# Ranking nanobody variants against a DUF4258 protein

This site posed a mixed chemical problem: acidic side chains, which are costly to pull out of water, lay right beside hydrophobic ones across a helix and neighbouring strands. The target was a DUF4258 domain-containing protein from the TACK group of archaea. All structures and outcomes here were computed by structure prediction, and none was measured.

Target sequence: MLKYTKHGKRRAVERGISEDMILEAILEPTYAYYDLSTGATVVFKKLDEKHLLVVYSREEDEVKVITTFITSVAQELIDRKLKSSVWVRVK

Starting nanobody: EVQLVESGGGVVQPGGSLRLSCAASGFTISRNFMYWYRQAAGIERELIARINRKGDTLYVDSVKGRFTISRDNSENTMYLQMNSLRAEDTGLYYCAKHDLLGGRGLVGLIWGQGTLVTVSS

In silico complex, binder last:
Amino acid sequence: MLKYTKHGKRRAVERGISEDMILEAILEPTYAYYDLSTGATVVFKKLDEKHLLVVYSREEDEVKVITTFITSVAQELIDRKLKSSVWVRVK
Amino acid sequence: EVQLVESGGGVVQPGGSLRLSCAASGFTISRNFMYWYRQAAGIERELIARINRKGDTLYVDSVKGRFTISRDNSENTMYLQMNSLRAEDTGLYYCAKHDLLGGRGLVGLIWGQGTLVTVSS
């Protein structure tokens, strides 16, 4: 089961991001990274010319979605976070 | 406890058909993404088909039009109907569910034991 931060589910709905889209990104990511500063997992799922980004953490019996949004600049973000060594590639 | 049990494998001639079953216990298949993988001798398991919670299906190109994934929620069972079988379809077939809480990598999977499909003339 997915858990969300306070207001996180509402924000996802407002952005047109369904729980199934979030699950698909988590389970079948195009790219995936580990964020060394927070311990969270960051996944990207390609959506035509854009990407769905999902940041989540794993807790004992739950996956908690921290943030999610659609971006057209996924590669730029990835390049910046890898260069600064904040993210480590997992997939 | 989560368990997946595949059945329905066997020996079949090229062009033949088989229907595989994946009986699930300890969870509800309709609330999960469910997968079929196969493994030929000497290679890694490969994803061949997926059904999501809404019932949307995806197939790899090599099985499109020949294989159909489905589920029966009242029996908590997933199926793989395999038609027009070819020699290259020979392998051990697994059903799987993601374990969102398991594993240290991105893919925490719970597998069944596999069921063997042999396509030979």

Numbering is sequential along each chain, with no antibody scheme. Every step edited the binder that was the running best at that point.

## Step 1: H to S at position 98

H98, in CDR3, rested against target L27. With serine in place, predicted binding was stronger than for the starting design, and the edit was kept. S98 still touched L27, while binder L100 traded target V63 for L23. The smaller side chain may have let the loop settle differently.

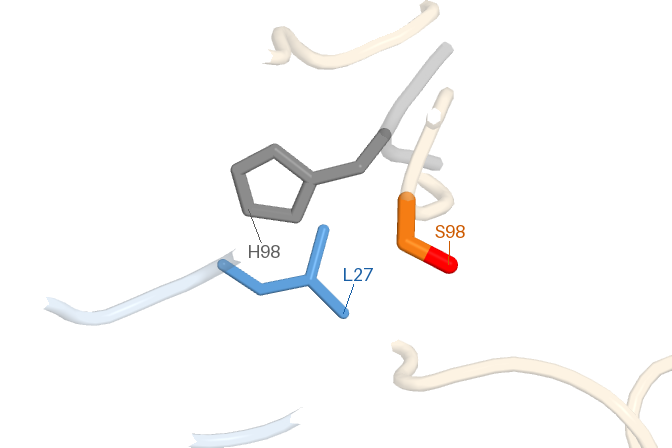
H to S at position 98 beside target L27, with the old side chain gray, the new one orange and the target blue. Each close-up shows one of several predicted models, with close polar atoms joined by dashes; the text follows the consensus of the predictions, so the two can differ.

## Step 2: F to Y at position 33

F33, in CDR1, lay across target L23, E24, L27 and E28. With tyrosine, the binder was predicted to grip worse, so F33 stayed. Y33 kept those neighbours and hydrogen-bonded to E24, but binder G102 lost its backbone bond to target R58, and binder V107 left target I26. Accommodating the hydroxyl probably disturbed CDR3.

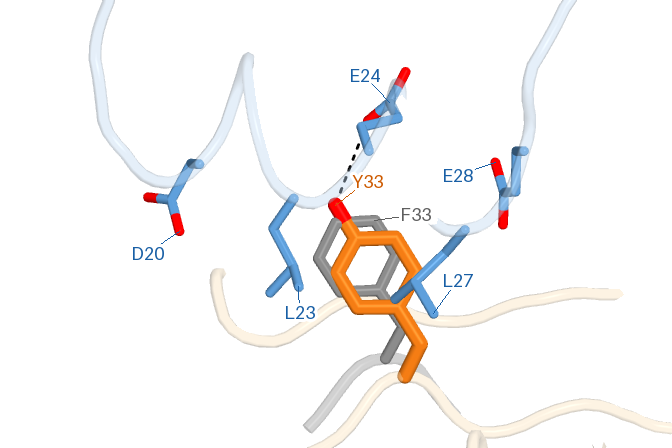
F to Y at position 33, with target D20, L23, E24, L27 and E28.

## Step 3: G to L at position 102

G102, in CDR3, made a backbone hydrogen bond to target R58. The prediction was that leucine left binding about unchanged, and it was not carried forward. L102 only grazed R58, and binder V107 lost target I26. Those contacts seemed dispensable here, so their loss alone may not explain step 2.

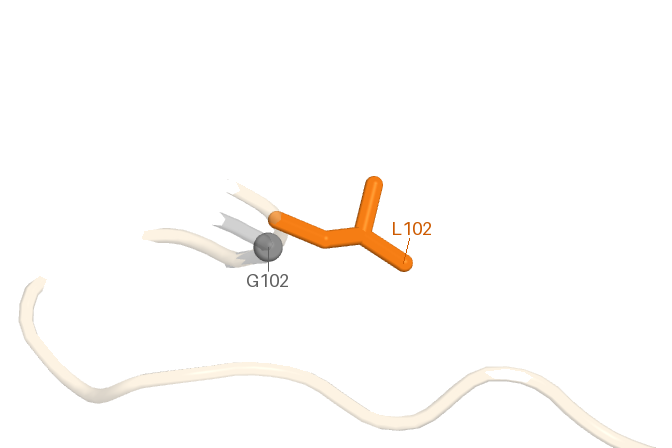
G to L at position 102, with no target residue near enough to draw.

## Step 4: S to M at position 98 and V to D at position 107

In CDR3, S98 touched target L27, and V107 touched I26 and L27. The pair left the modelled hold looser and was dropped. M98 still met L27, but D107 found no stable partner, and backbone bonds to target R58 and T41 disappeared. A carboxylate likely suited this hydrophobic patch poorly, though neither edit was tested alone.

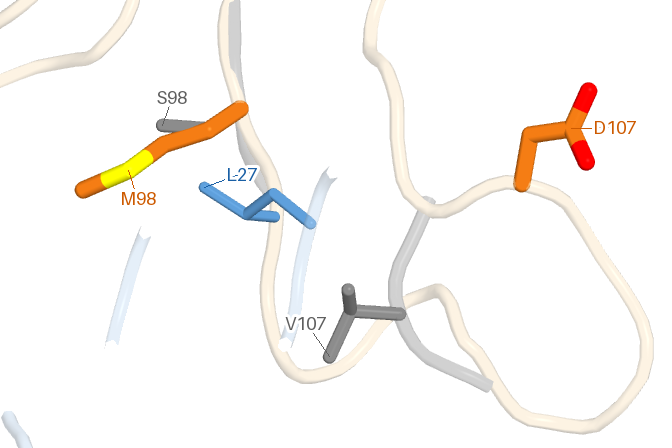
S to M at position 98 and V to D at position 107 near target L27, with the old binder overlaid on the new pose.

## Step 5: R to S at position 50

R50, in CDR2, formed salt bridges with target E24 and E28. With serine in place, predicted binding was far weaker than for the running best, so R50 stayed. The complex could not be placed reliably, leaving no new contacts to read. A short, neutral side chain presumably could not replace a cation spanning both glutamates.

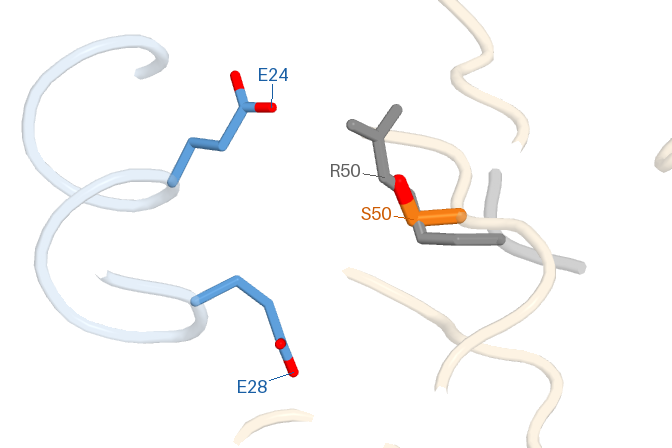
R to S at position 50, with target E24 and E28.

## Step 6: Y to G at position 35 and L to V at position 106

Y35, in CDR1, leaned on target E28 and hydrogen-bonded to it. L106, in CDR3, touched target V90 and made a backbone bond to R58. With both edits, the computed grip was far worse, and neither was kept. No trustworthy binding geometry emerged. Losing a partner for E28 was a plausible cause, but the shorter valine may also have contributed.

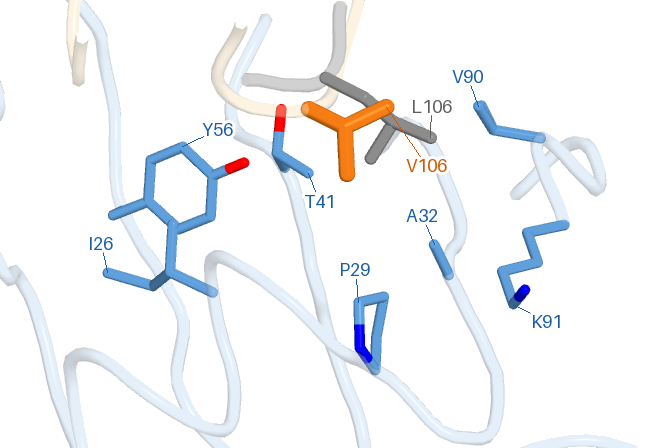
L to V at position 106, with target I26, P29, A32, T41, Y56, V90 and K91.

## Step 7: L to H at position 101 and G to Y at position 105

In CDR3, L101 lay against target D61 and E62, and G105 made a backbone bond to target T41. The pair was predicted to strengthen binding and became part of the running best. H101 touched D61 and hydrogen-bonded to its backbone. Y105 kept the T41 bond and reached target Y34 and V90, while binder L100 left target L27. A polar ring beside acids and an aromatic ring over hydrophobic surface could each have helped.

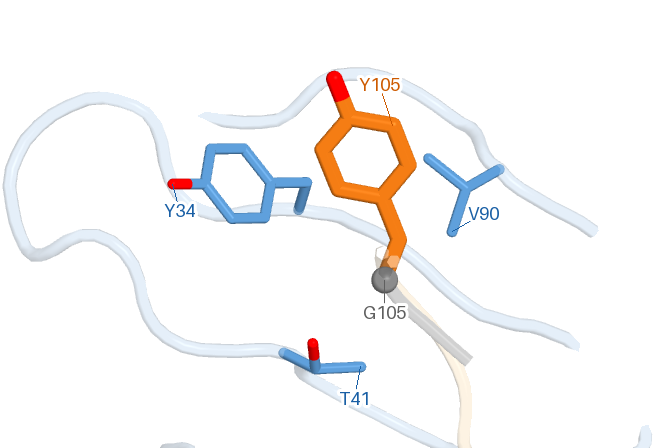
G to Y at position 105, with target Y34, T41 and V90.

## Step 8: R to Q at position 53

R53, in CDR2, formed salt bridges with target E19 and D20 and rested on L23. Glutamine left the predicted hold far looser and was rejected. The binder's placement was too uncertain to interpret. Glutamine can donate hydrogen bonds but has no charge, which these acids probably required.

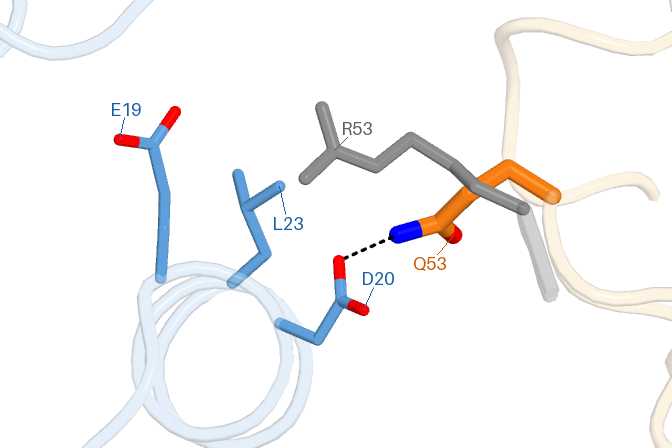
R to Q at position 53, with target E19, D20 and L23.

## Step 9: R to N at position 53

This step replaced the same arginine, the partner of target E19, D20 and L23. With asparagine in place, computed binding was weaker than for the running best, and R53 stayed. N53 merely brushed D20 and L23, again suggesting that the salt bridges mattered. The contacts did not explain why it fared less badly than glutamine.

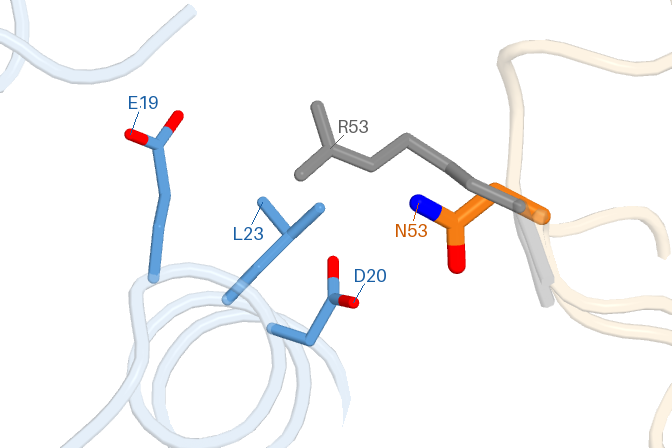
R to N at position 53, with target E19, D20 and L23.

## Step 10: F to W at position 33

Binder F33 covered target L23, E24, L27 and E28. With tryptophan, the binder was expected to grip worse, and the edit was discarded. W33 touched the same residues, but binder R53 came off target L23. The larger ring may have crowded its surroundings without gaining a partner.

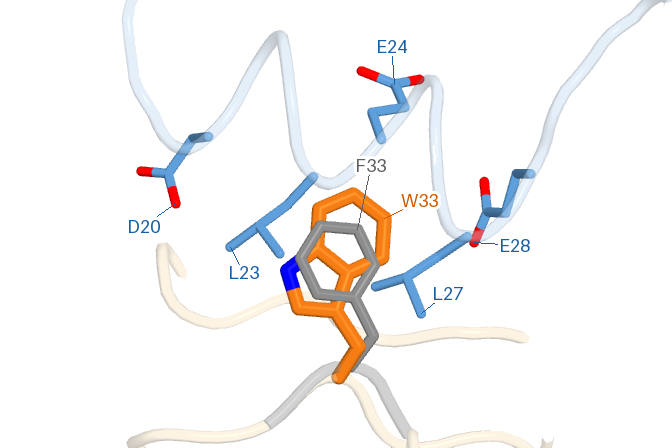
F to W at position 33, with target D20, L23, E24, L27 and E28.

## Step 11: V to P at position 107

Binder V107 now sat against target I26, L27 and Y56. The prediction was that proline strengthened binding, and it was carried forward. P107 kept I26 and L27 but not Y56, and a backbone bond to target R58 passed from binder L106 to L100. Proline's compact, nonpolar ring restricts the backbone and may have steadied a useful CDR3 shape.

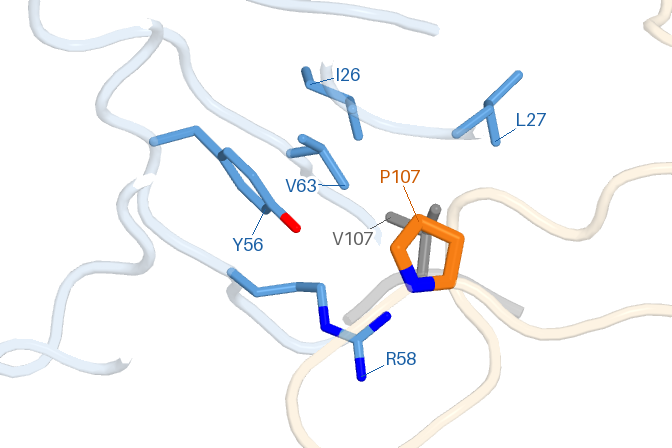
V to P at position 107, with target I26, L27, Y56, R58 and V63.

## Step 12: L to I at position 100 and L to D at position 106

In CDR3, L100 touched target L2, L23 and V63 and made a backbone bond to R58, while L106 met target A32 and K91. The edits left the modelled hold far looser, so both leucines stayed. I100 touched L27 and V63, D106 made only a backbone bond to R58, and binder Y105 lost its bond to target T41. Poorer hydrophobic packing at either position could have been responsible.

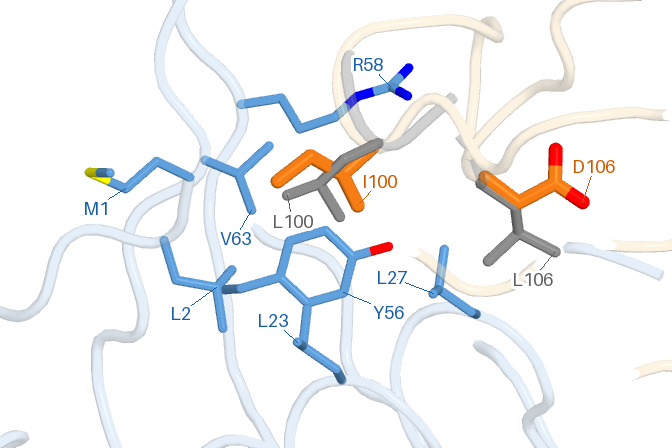
L to I at position 100 and L to D at position 106, with target residues including L2, L23, L27, R58 and V63.

## Step 13: R to K at position 53

Binder R53 still paired with target E19 and D20 and touched L23. With lysine in place, predicted binding was weaker than for the running best, and arginine was retained. K53 bridged only to D20, although binder Y105 gained a backbone bond to target R58. Charge alone seemed insufficient, perhaps because arginine's broad guanidinium could span both acids.

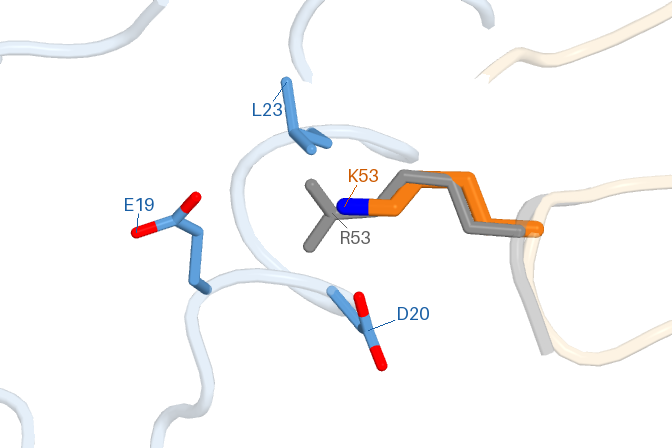
R to K at position 53, with target E19, D20 and L23.

## Step 14: R to K at position 104

R104, in CDR3, made a backbone hydrogen bond to target R58. With lysine, the computed grip was about the same, and R104 stayed. K104 made the same bond. The swap was probably tolerated because this contact did not use the binder's side chain.

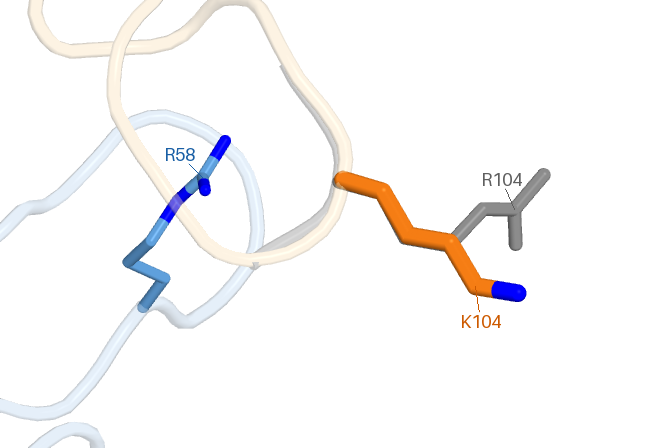
R to K at position 104, with target R58.

## Step 15: F to W at position 33

With P107 now in the binder, F33 still lay on target L23, E24, L27 and E28. Tryptophan was again predicted to weaken binding and was dropped. W33 kept those contacts, but binder Y35 lost its hydrogen bond to E28 and binder R50 its salt bridge to E24. A backbone bond to target R58 also returned from binder L100 to L106. The extra bulk apparently unsettled neighbouring polar contacts.

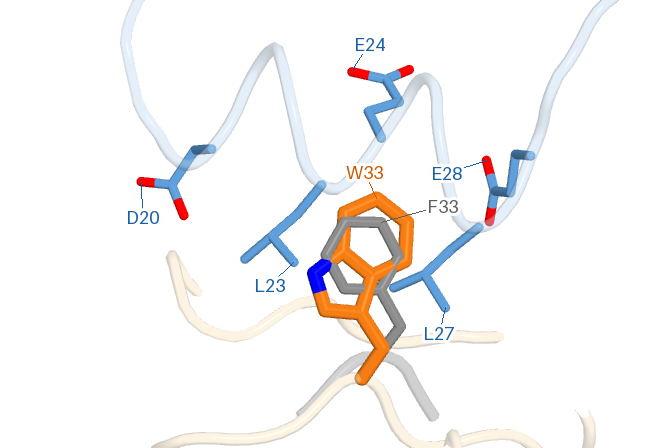
F to W at position 33, among target D20, L23, E24, L27 and E28.

## Step 16: P to W at position 107

Binder P107 rested on target I26 and L27. Tryptophan left the predicted hold far looser, so proline stayed. W107 bonded to the I26 backbone and touched target L27, P29, A32, V90 and K91. Binder Y105 and L106 gained packing too, but L100 and G102 lost backbone bonds to target R58, and binder H101 left target E62. The big ring probably won its contacts by distorting the loop.

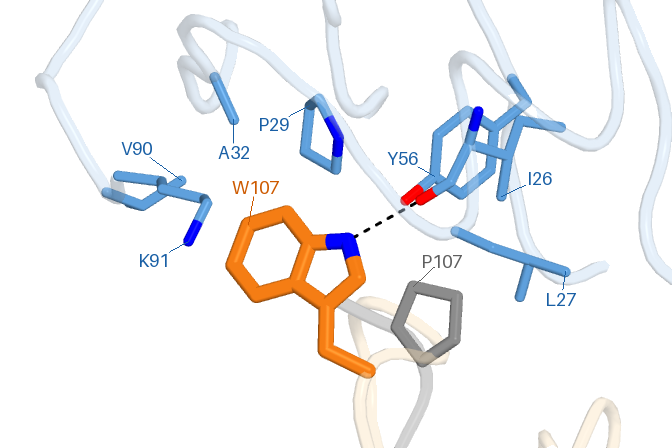
P to W at position 107, with target I26, L27, P29, A32, Y56, V90 and K91.

## Step 17: F to Y at position 33 and P to F at position 107

Binder F33 met target L23, E24, L27 and E28, and binder P107 met I26 and L27. With both edits in place, modelled binding was far weaker than for the running best, and neither was kept. Y33 retained its neighbours, and F107 added target Y56, R58 and V63. However, binder L100, H101 and Y105 lost contacts with target L23, E62 and T41, respectively. Tyrosine had already hurt alone, and bulk at 107 may have compounded that.

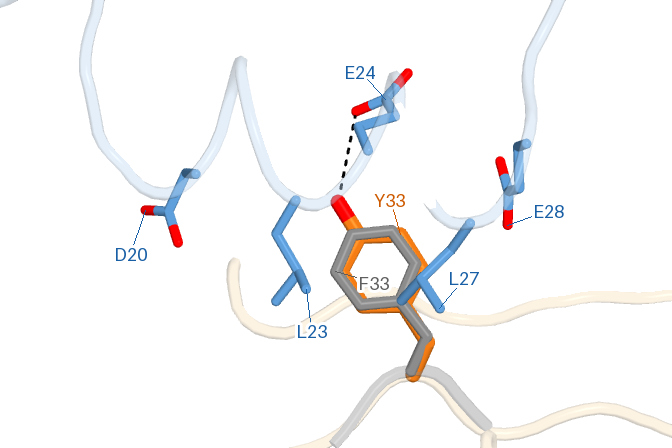
F to Y at position 33, among target D20, L23, E24, L27 and E28.

## Step 18: H to F at position 101

Binder H101 lay against target D61 and E62. The prediction was that phenylalanine left binding about unchanged, so histidine stayed. F101 kept both contacts and added target V63, while a backbone bond to target R58 moved from binder G102 to L106. Histidine's polarity therefore seemed unnecessary in this background.

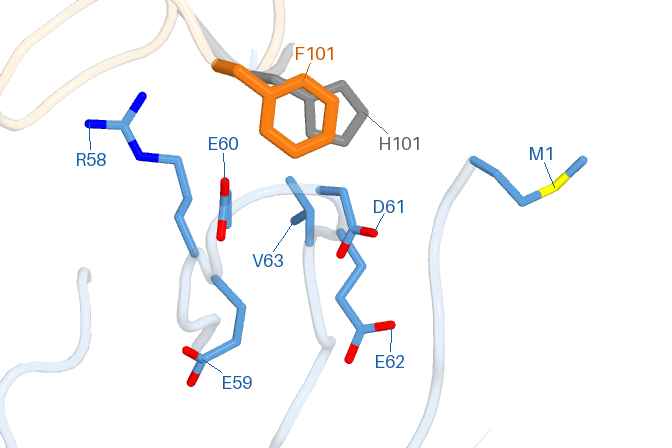
H to F at position 101, with target residues including R58, D61, E62 and V63.

## The overall best design

The design from step 11 finished on top, with predicted binding far better than the start. It carried S98, H101, Y105 and P107, all in CDR3.

Final sequence: EVQLVESGGGVVQPGGSLRLSCAASGFTISRNFMYWYRQAAGIERELIARINRKGDTLYVDSVKGRFTISRDNSENTMYLQMNSLRAEDTGLYYCAKSDLHGGRYLPGLIWGQGTLVTVSS

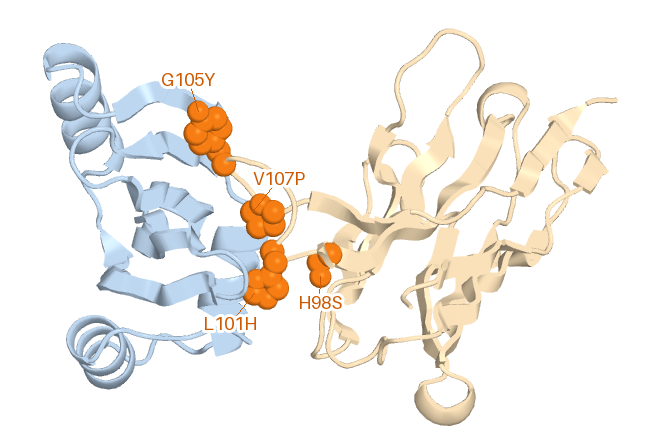
The final complex, with the target pale blue, the binder pale orange and side chains that differ from the start as orange spheres.

## What this target wants from a binder

Against the target's acids, the predictions favored arginine at binder positions 50 (facing E24 and E28) and 53 (facing E19 and D20). Beside them, they favored phenylalanine at 33 over target L23 and L27. Binder Y35 supplied a hydrogen bond to E28, though it was never edited alone.

In CDR3, they favored a small serine at 98, a compact proline at 107, and leucines at 100 and 106, the leucines being supported only by paired edits. Tyrosine at 105 was favored together with histidine at 101, where phenylalanine served about as well. The loop's backbone bonded to target R58 and T41, and positions 102 and 104 tolerated the swaps tried.

The predictions argued against removing either CDR2 charge, substituting even lysine at 53, enlarging the ring at 33, or putting a bulky aromatic at 107. Less certainly, they also disfavored aspartate at 106 or 107, where the binder faced hydrophobic surface.